# Fitting a nanobody to the protein component of ribonuclease P

How does a binder grip a surface where hydrophobic side chains lie among polar groups and flexible, positively charged ones? Covering the former is generally favorable, while taking water away from the latter has a cost. This site on the ribonuclease P protein component from Mycoplasmatota poses that problem. Every structure and binding outcome here is computed by a predictive model rather than measured.

Target sequence: MKKKYRLQKSWEFDAVIKTGKQLVNSYLIMYYESAPNFKIGITVPKKFCNAVKRNYYKRQVKAILHSLGIYNLNFHFVLILRKSFLNLNFQSKHNTTKKLFNKFHEK

Starting nanobody sequence: DVQLVESGGGLVQAGGSLRLSCAASGFTVSENMMYWGRQAPGKGREWVSDIAAYSGSTYYASSVKGRFTISRDNAKNTLYLQMNNLKPEDTALYYCVKLELLPGMEVDFVWGQGTQVTVSS

Here is the predicted structure of the unmutated complex.
Amino acid sequence: MKKKYRLQKSWEFDAVIKTGKQLVNSYLIMYYESAPNFKIGITVPKKFCNAVKRNYYKRQVKAILHSLGIYNLNFHFVLILRKSFLNLNFQSKHNTTKKLFNKFHEK
Amino acid sequence: DVQLVESGGGLVQAGGSLRLSCAASGFTVSENMMYWGRQAPGKGREWVSDIAAYSGSTYYASSVKGRFTISRDNAKNTLYLQMNNLKPEDTALYYCVKLELLPGMEVDFVWGQGTQVTVSS
Repeated sequence: MKKKYRLQKSWEFDAVIKTGKQLVNSYLIMYYESAPNFKIGITVPKKFCNAVKRNYYKRQVKAILHSLGIYNLNFHFVLILRKSFLNLNFQSKHNTTKKLFNKFHEK
Repeated sequence: DVQLVESGGGLVQAGGSLRLSCAASGFTVSENMMYWGRQAPGKGREWVSDIAAYSGSTYYASSVKGRFTISRDNAKNTLYLQMNNLKPEDTALYYCVKLELLPGMEVDFVWGQGTQVTVSS
């Protein structure tokens, strides 16, 4: 995932969460707000696993997002991974992430 | 310090109702994303419902939608879960949960001690 597509500032990240617009499923919590360009932050709660594993799970999600073709959306997103997501195989992670963004498009 | 104290659990017959409360201190409930979670015996934790910061937009798991209602009372700094038409499968320890924003674009969840709900058939 290119750096231009990532939330890089704490205040941008915090603002997306504090706006209160969210969409969830059993595995993921998505926050979103309208923006002039696409950006996304991916986070794994610190108590779920060590930093090495958190970075591994973030890389998996970045690969999935790349395959979904969502970089043209004029929104800032934050994805929070629920613990149940971490236990899925990669194909199931891909499928549930895709379903959540499909649900976002249909709202 | 952040504290979440759940109450209102108990034993109830199927089809009955309970109202859970979460008295919060150390933060403002209406300015934070708040959740109800539950854990049934021998099962993992499950998200039940949530209410967004500020706007108060709500979400419900499909298993409880139409039966449960999340709300908050900003004057009392208290989160509620109204549970109607209770079923034996709703038997669980119910938790009040707060999203914690941490430095460096990190998050965590703060969980209360929980309140037990037991639904007999």

Numbering runs sequentially along each chain, without an antibody scheme. The target site spans strands (Q22, V24, I29, Y31), helices (F13, I17, K46, K47) and loops (P45, R82). The binder meets it mainly through its loops CDR1, CDR2 and CDR3. Each design makes one replacement in the running best, initially the starting nanobody.

## 1. M33L

If the binder is given M33L in CDR1, it is predicted to bind the target better. Methionine lies against target Q22 and Y31, whereas leucine keeps only Q22. Binder Y35 also loses its hydrogen bond to target Y31, and binder V107 and F109 leave target I80. These losses do not explain the gain. M33L is carried forward.

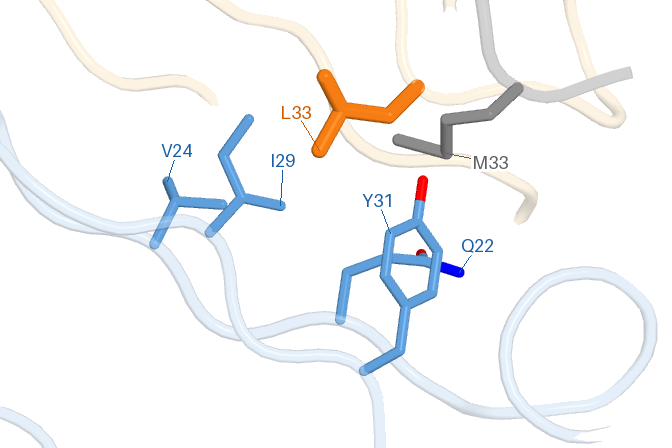
M33L, with the old side chain in gray, the new one in orange, and target Q22, V24, I29 and Y31 in blue. Dashes in these pictures mark polar contacts in a single prediction; only those that persist from model to model count as bonds in the text.

## 2. L99D

When L99D is applied in CDR3, binding is expected to weaken greatly. Leucine rests against target Y31 and I80, but with aspartate the model cannot place the binder reliably. Burying a charge against these largely nonpolar side chains is probably too costly. The running best keeps L99.

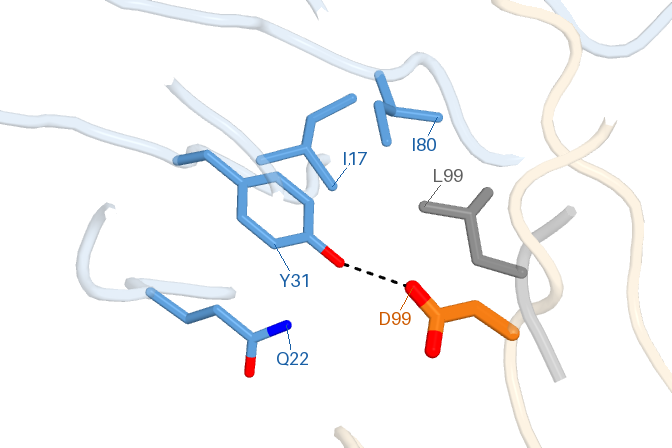
L99D beside target I17, Q22, Y31 and I80.

## 3. D108K

With D108K in CDR3, the target is predicted to be engaged worse than by the running best. Aspartate contacts target K46 and K47 and hydrogen-bonds to the K47 backbone. Lysine only grazes target P45, and binder V107 loses its backbone hydrogen bond with K46. A positive charge plausibly suits these lysines poorly, and D108 stays.

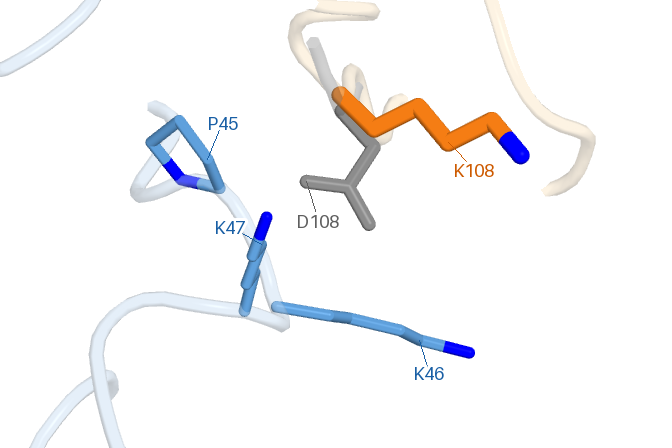
D108K with target P45, K46 and K47.

## 4. A52L

The A52L variant is set against the running best, and its predicted binding is superior. Both side chains at this CDR2 position touch target Q22, though leucine may cover it more fully. Elsewhere, binder F109 gains a backbone hydrogen bond to target K47, so some benefit may be indirect. The running best becomes M33L/A52L.

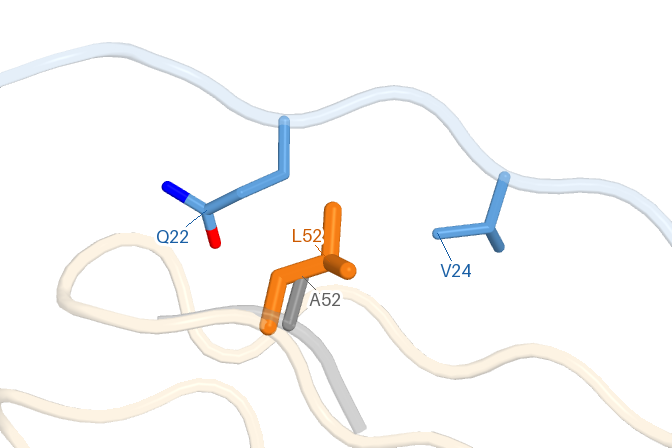
A52L near target Q22 and V24.

## 5. A53L

Incorporating A53L in CDR2 is expected to reduce affinity sharply. The alanine backbone hydrogen-bonds to target Q22; leucine loses that bond and meets target K18 instead. Binder L33, W47 and L99 lose contact with target Q22, S26 and I17, respectively, suggesting that the added bulk shifts the whole binder. A53 is retained.

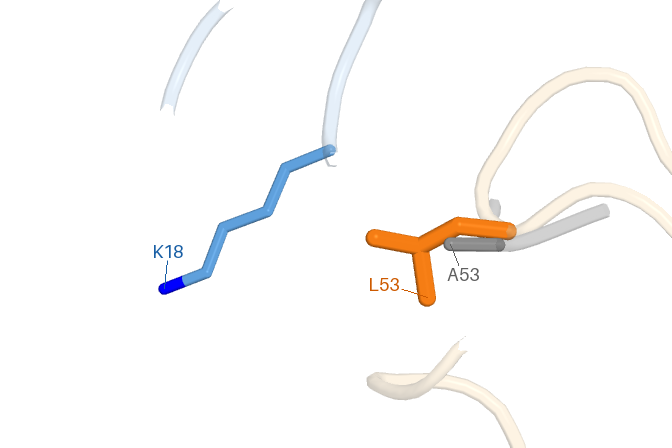
A53L near target K18, with the old binder laid onto the new pose.

## 6. F109M

If the binder is given F109M in CDR3, it is expected to bind about as well as the running best. Methionine preserves phenylalanine's contacts with target P45 and F48 and its backbone hydrogen bond to K47, but gives up I29. Binder D108 gains a salt bridge with target K47, perhaps offsetting that loss. The replacement is not adopted.

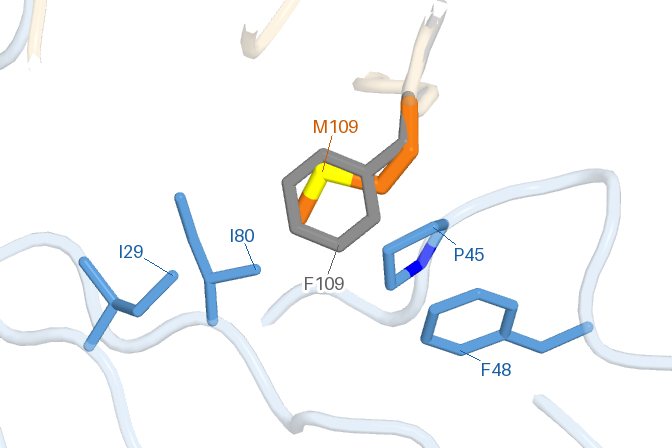
F109M among target I29, P45, F48 and I80.

## 7. F109V

When F109V is applied, binding is predicted to strengthen. Valine also gives up target I29 and keeps P45, F48 and the backbone bond, but additionally nestles against K47. Binder D108 again gains its salt bridge, while binder L99 leaves target I17. Since methionine allows that bridge without improvement, valine's compact fit may be the difference. The running best becomes M33L/A52L/F109V.

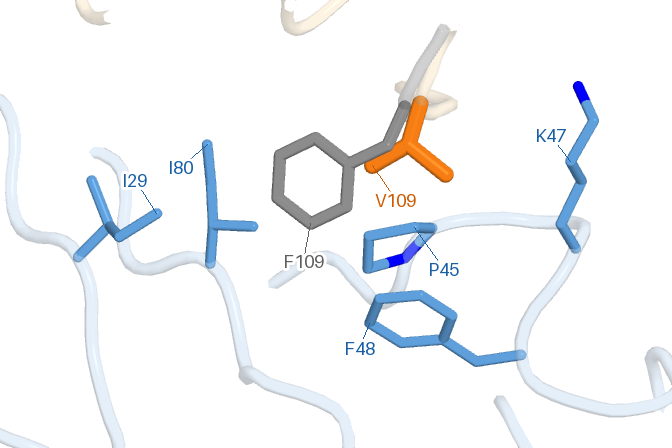
F109V among target I29, P45, K47, F48 and I80.

## 8. L52A

With L52A restoring the original alanine, modelled binding is worse than that of the running best. Leucine's contact with target Q22 dwindles to a light touch. Binder W47 reaches target N25 and binder Y59 hydrogen-bonds to the Q22 backbone, but these do not compensate. As in design 4, fuller coverage of Q22 appears useful, and L52 stays.

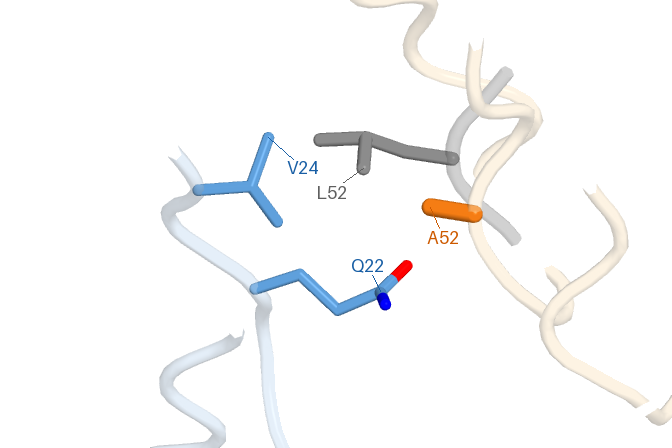
L52A near target Q22 and V24.

## 9. L33G

Set against the running best, the L33G variant has far inferior predicted binding. In the running best, leucine touches target Q22 and I29; glycine makes no lasting contact. The hydrogen bond from binder A53 to target Q22 also disappears. Removing the side chain probably leaves a gap and loosens the neighboring loop, and L33 remains.

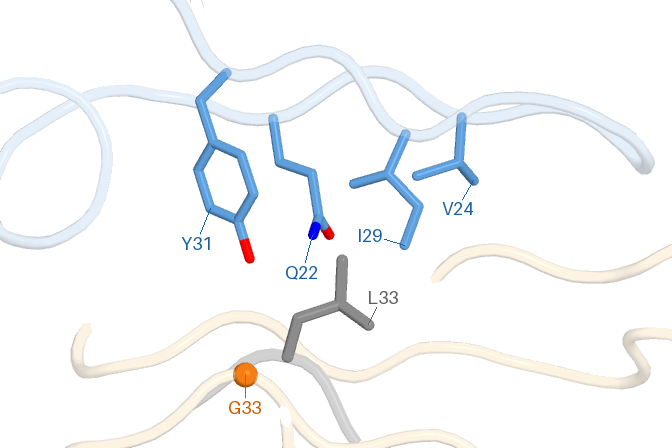
L33G with target Q22, V24, I29 and Y31.

## 10. M105G

Incorporating M105G in CDR3 is predicted to reduce affinity. Methionine stretches along target L7, Q8, K9, S10 and F13, whereas glycine merely brushes S10, F13 and T43. Binder L101 and V107 also lose F13. A new backbone hydrogen bond from binder G104 to target S10 apparently cannot replace so much packing. M105 is kept.

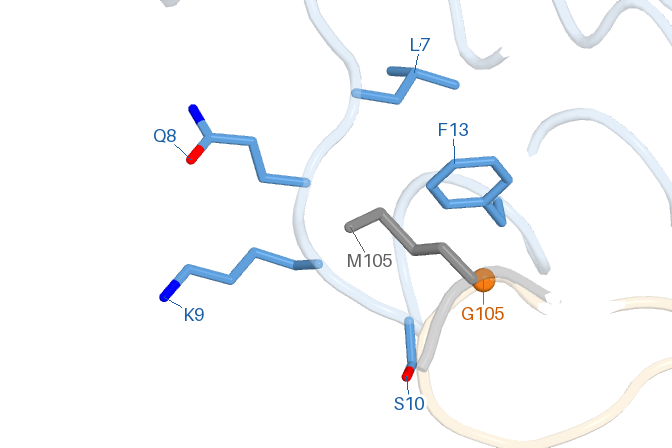
M105G alongside target L7, Q8, K9, S10 and F13.

## 11. D50L

If the binder is given D50L in CDR2, it is predicted to bind worse. Aspartate forms a salt bridge with target R82, which leucine trades for nonpolar contact with V24. Binder W47 leaves target S26, while binder Y54 gains a hydrogen bond to the target K18 backbone. The charge pair seems worth more than the new contacts, and D50 stays.

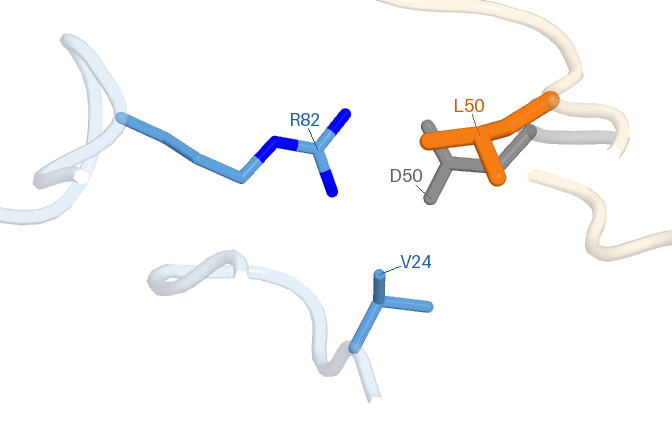
D50L with target V24 and R82.

## 12. D108G

When D108G is applied, the hold on the target is expected to weaken. Aspartate here lies against target K46 and K47, hydrogen-bonds to their backbones and pairs with the K47 charge. Glycine sustains none of this. Together with D108K, this suggests that aspartate contributes more than simply avoiding repulsion. D108 is retained.

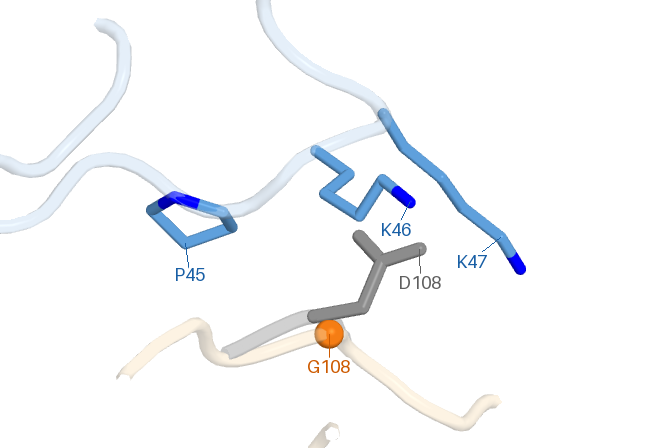
D108G beside target P45, K46 and K47.

## 13. L101Q

With L101Q in CDR3, the target is predicted to be engaged about as well as by the running best. Leucine lies along target helix residues F13, D14, I17 and K18. Glutamine keeps I17 and hydrogen-bonds to D14, apparently an even trade on this partly polar surface. The running best keeps L101.

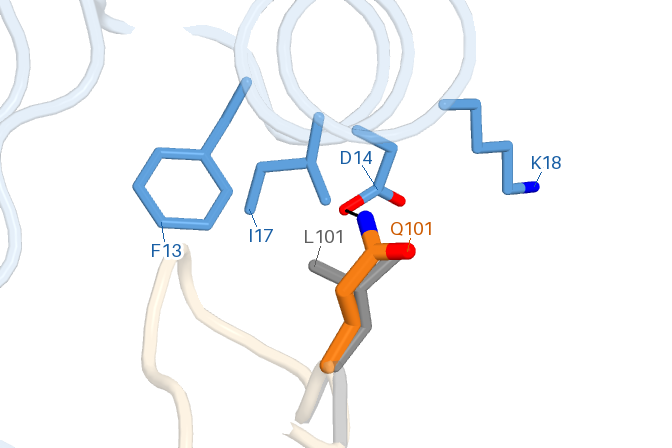
L101Q alongside target F13, D14, I17 and K18.

## 14. Y54E

The Y54E variant is compared with the running best, and its computed binding is about the same. This CDR2 tyrosine only skims target K18. Glutamate touches target K21 instead, but without a salt bridge. The position may be too exposed to water for either side chain to matter much. Y54 stays.

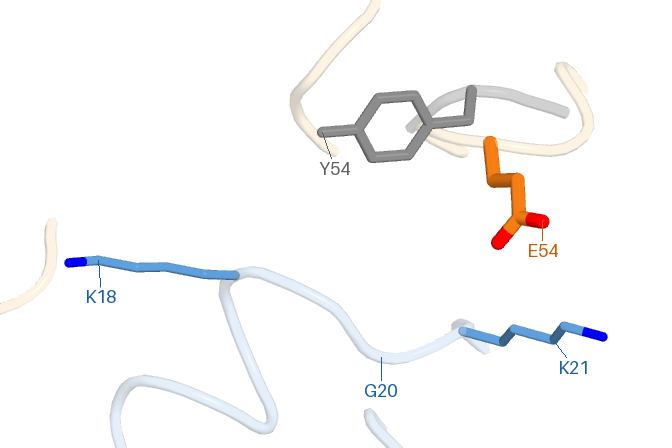
Y54E near target K18, G20 and K21.

## 15. V109Q

Incorporating V109Q is expected to reduce affinity. Glutamine keeps the backbone hydrogen bond to target K47 and contact with F48, but loses valine's close fit against P45 and K47. Binder D108 loses its salt bridge, and binder L99 leaves target Y31. A longer, polar side chain seems less suited to this nonpolar patch, and V109 remains.

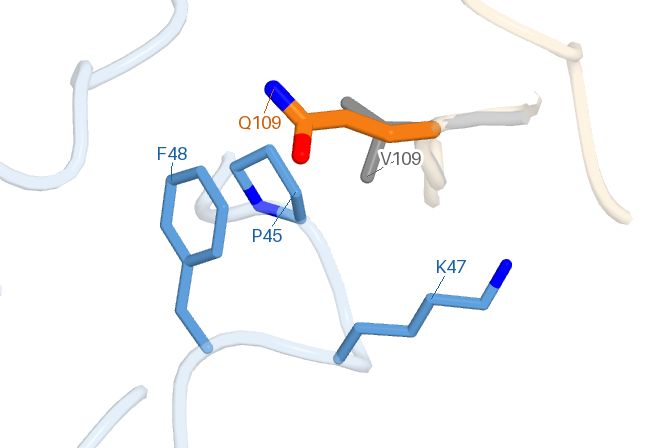
V109Q with target P45, K47 and F48.

## 16. D50Q

If the binder is given D50Q, it is predicted to bind far worse. Glutamine touches target V24 and replaces the R82 salt bridge with a hydrogen bond. Binder L33 and A53 also lose their interactions with target Q22. Both neutral replacements point to the value of the charge, and the disruption at Q22 may explain why glutamine costs more than leucine. D50 is kept.

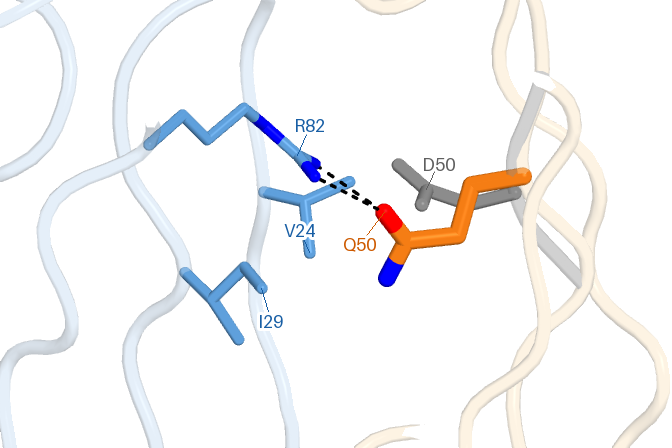
D50Q among target V24, I29 and R82.

## 17. Y59R

When Y59R is applied in CDR2, binding is expected to weaken. Arginine preserves tyrosine's contact with target V24 and adds a hydrogen bond to its backbone, and binder L52 reaches V24 too. However, the new positive charge sits close to target K103, and repulsion plausibly outweighs those gains. Y59 stays.

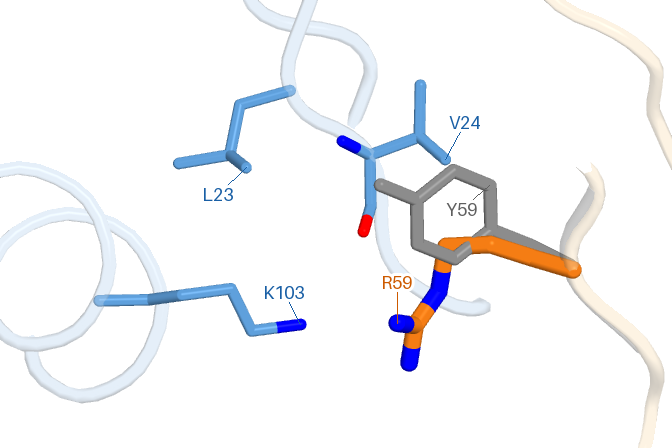
Y59R near target L23, V24 and K103.

## 18. A53Y

With A53Y in place, the target is predicted to be engaged worse than by the running best. Tyrosine keeps alanine's backbone hydrogen bond to target Q22 and leans against that residue, but binder L33 loses Q22 and binder L101 loses target F13. Bulk again seems to unsettle other contacts, with the surviving bond perhaps making this milder than A53L. A53 remains.

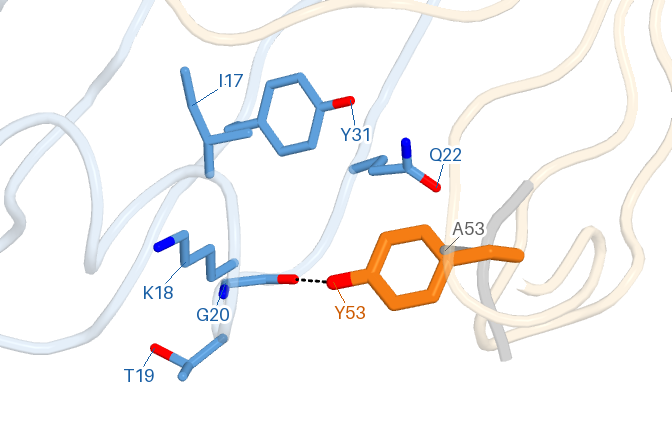
A53Y with target I17, K18, T19, G20, Q22 and Y31.

## 19. L33F

The L33F variant is set against the running best, and its predicted binding is inferior. Phenylalanine keeps leucine's contacts with target Q22 and I29 and adds V24, yet binder L101 loses target F13 and D14. The ring may gain local contact at the expense of how CDR3 sits. L33 is retained.

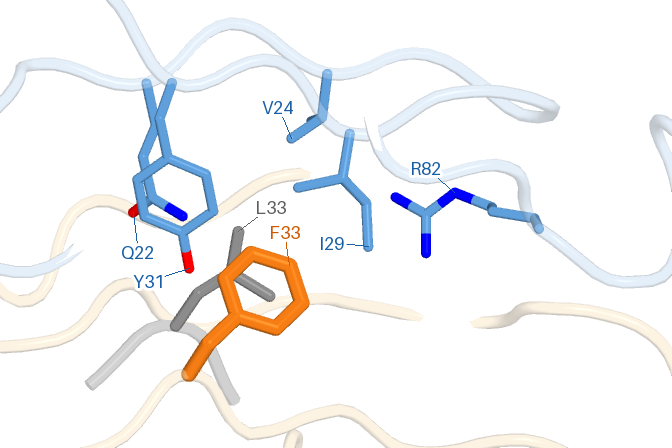
L33F among target Q22, V24, I29, Y31 and R82.

## What this target wants from a binder

The best design overall is M33L/A52L/F109V, from design 7. It is predicted to bind far better than the starting nanobody, and its interface is modelled with confidence.

Its sequence: DVQLVESGGGLVQAGGSLRLSCAASGFTVSENLMYWGRQAPGKGREWVSDILAYSGSTYYASSVKGRFTISRDNAKNTLYLQMNNLKPEDTALYYCVKLELLPGMEVDVVWGQGTQVTVSS

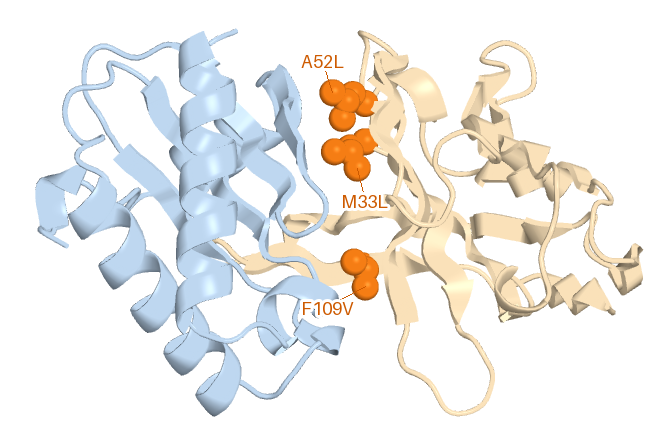
The whole M33L/A52L/F109V complex, with the target in pale blue, the binder in pale orange and the side chains that differ from the start as orange spheres.

The predictions favor aliphatic side chains of well-matched size: leucine at binder positions 33 and 52 around target Q22, leucine at 99 against target Y31, and valine at 109 beside target P45, K47 and F48. They also favor the long reach of binder M105 across the target surface from L7 to F13, and a small residue at 53, whose backbone bonds to target Q22.

Negative charge is favored where it has a definite partner, as binder D50 has in target R82 and binder D108 in target K47 and the adjacent backbone. Binder positions 54 and 101 look more tolerant, accepting glutamate and glutamine, respectively, with little predicted change.

The predictions argue against a charge in the nonpolar setting of binder position 99, positive charge at 59 or 108, and loss of the acid at 50 or 108. They likewise disfavor trimming 33, 52 or 105, adding bulk at 53, and placing phenylalanine at 33 or glutamine at 109. Throughout, an extra local contact is best judged alongside what the rest of the interface loses to accommodate it.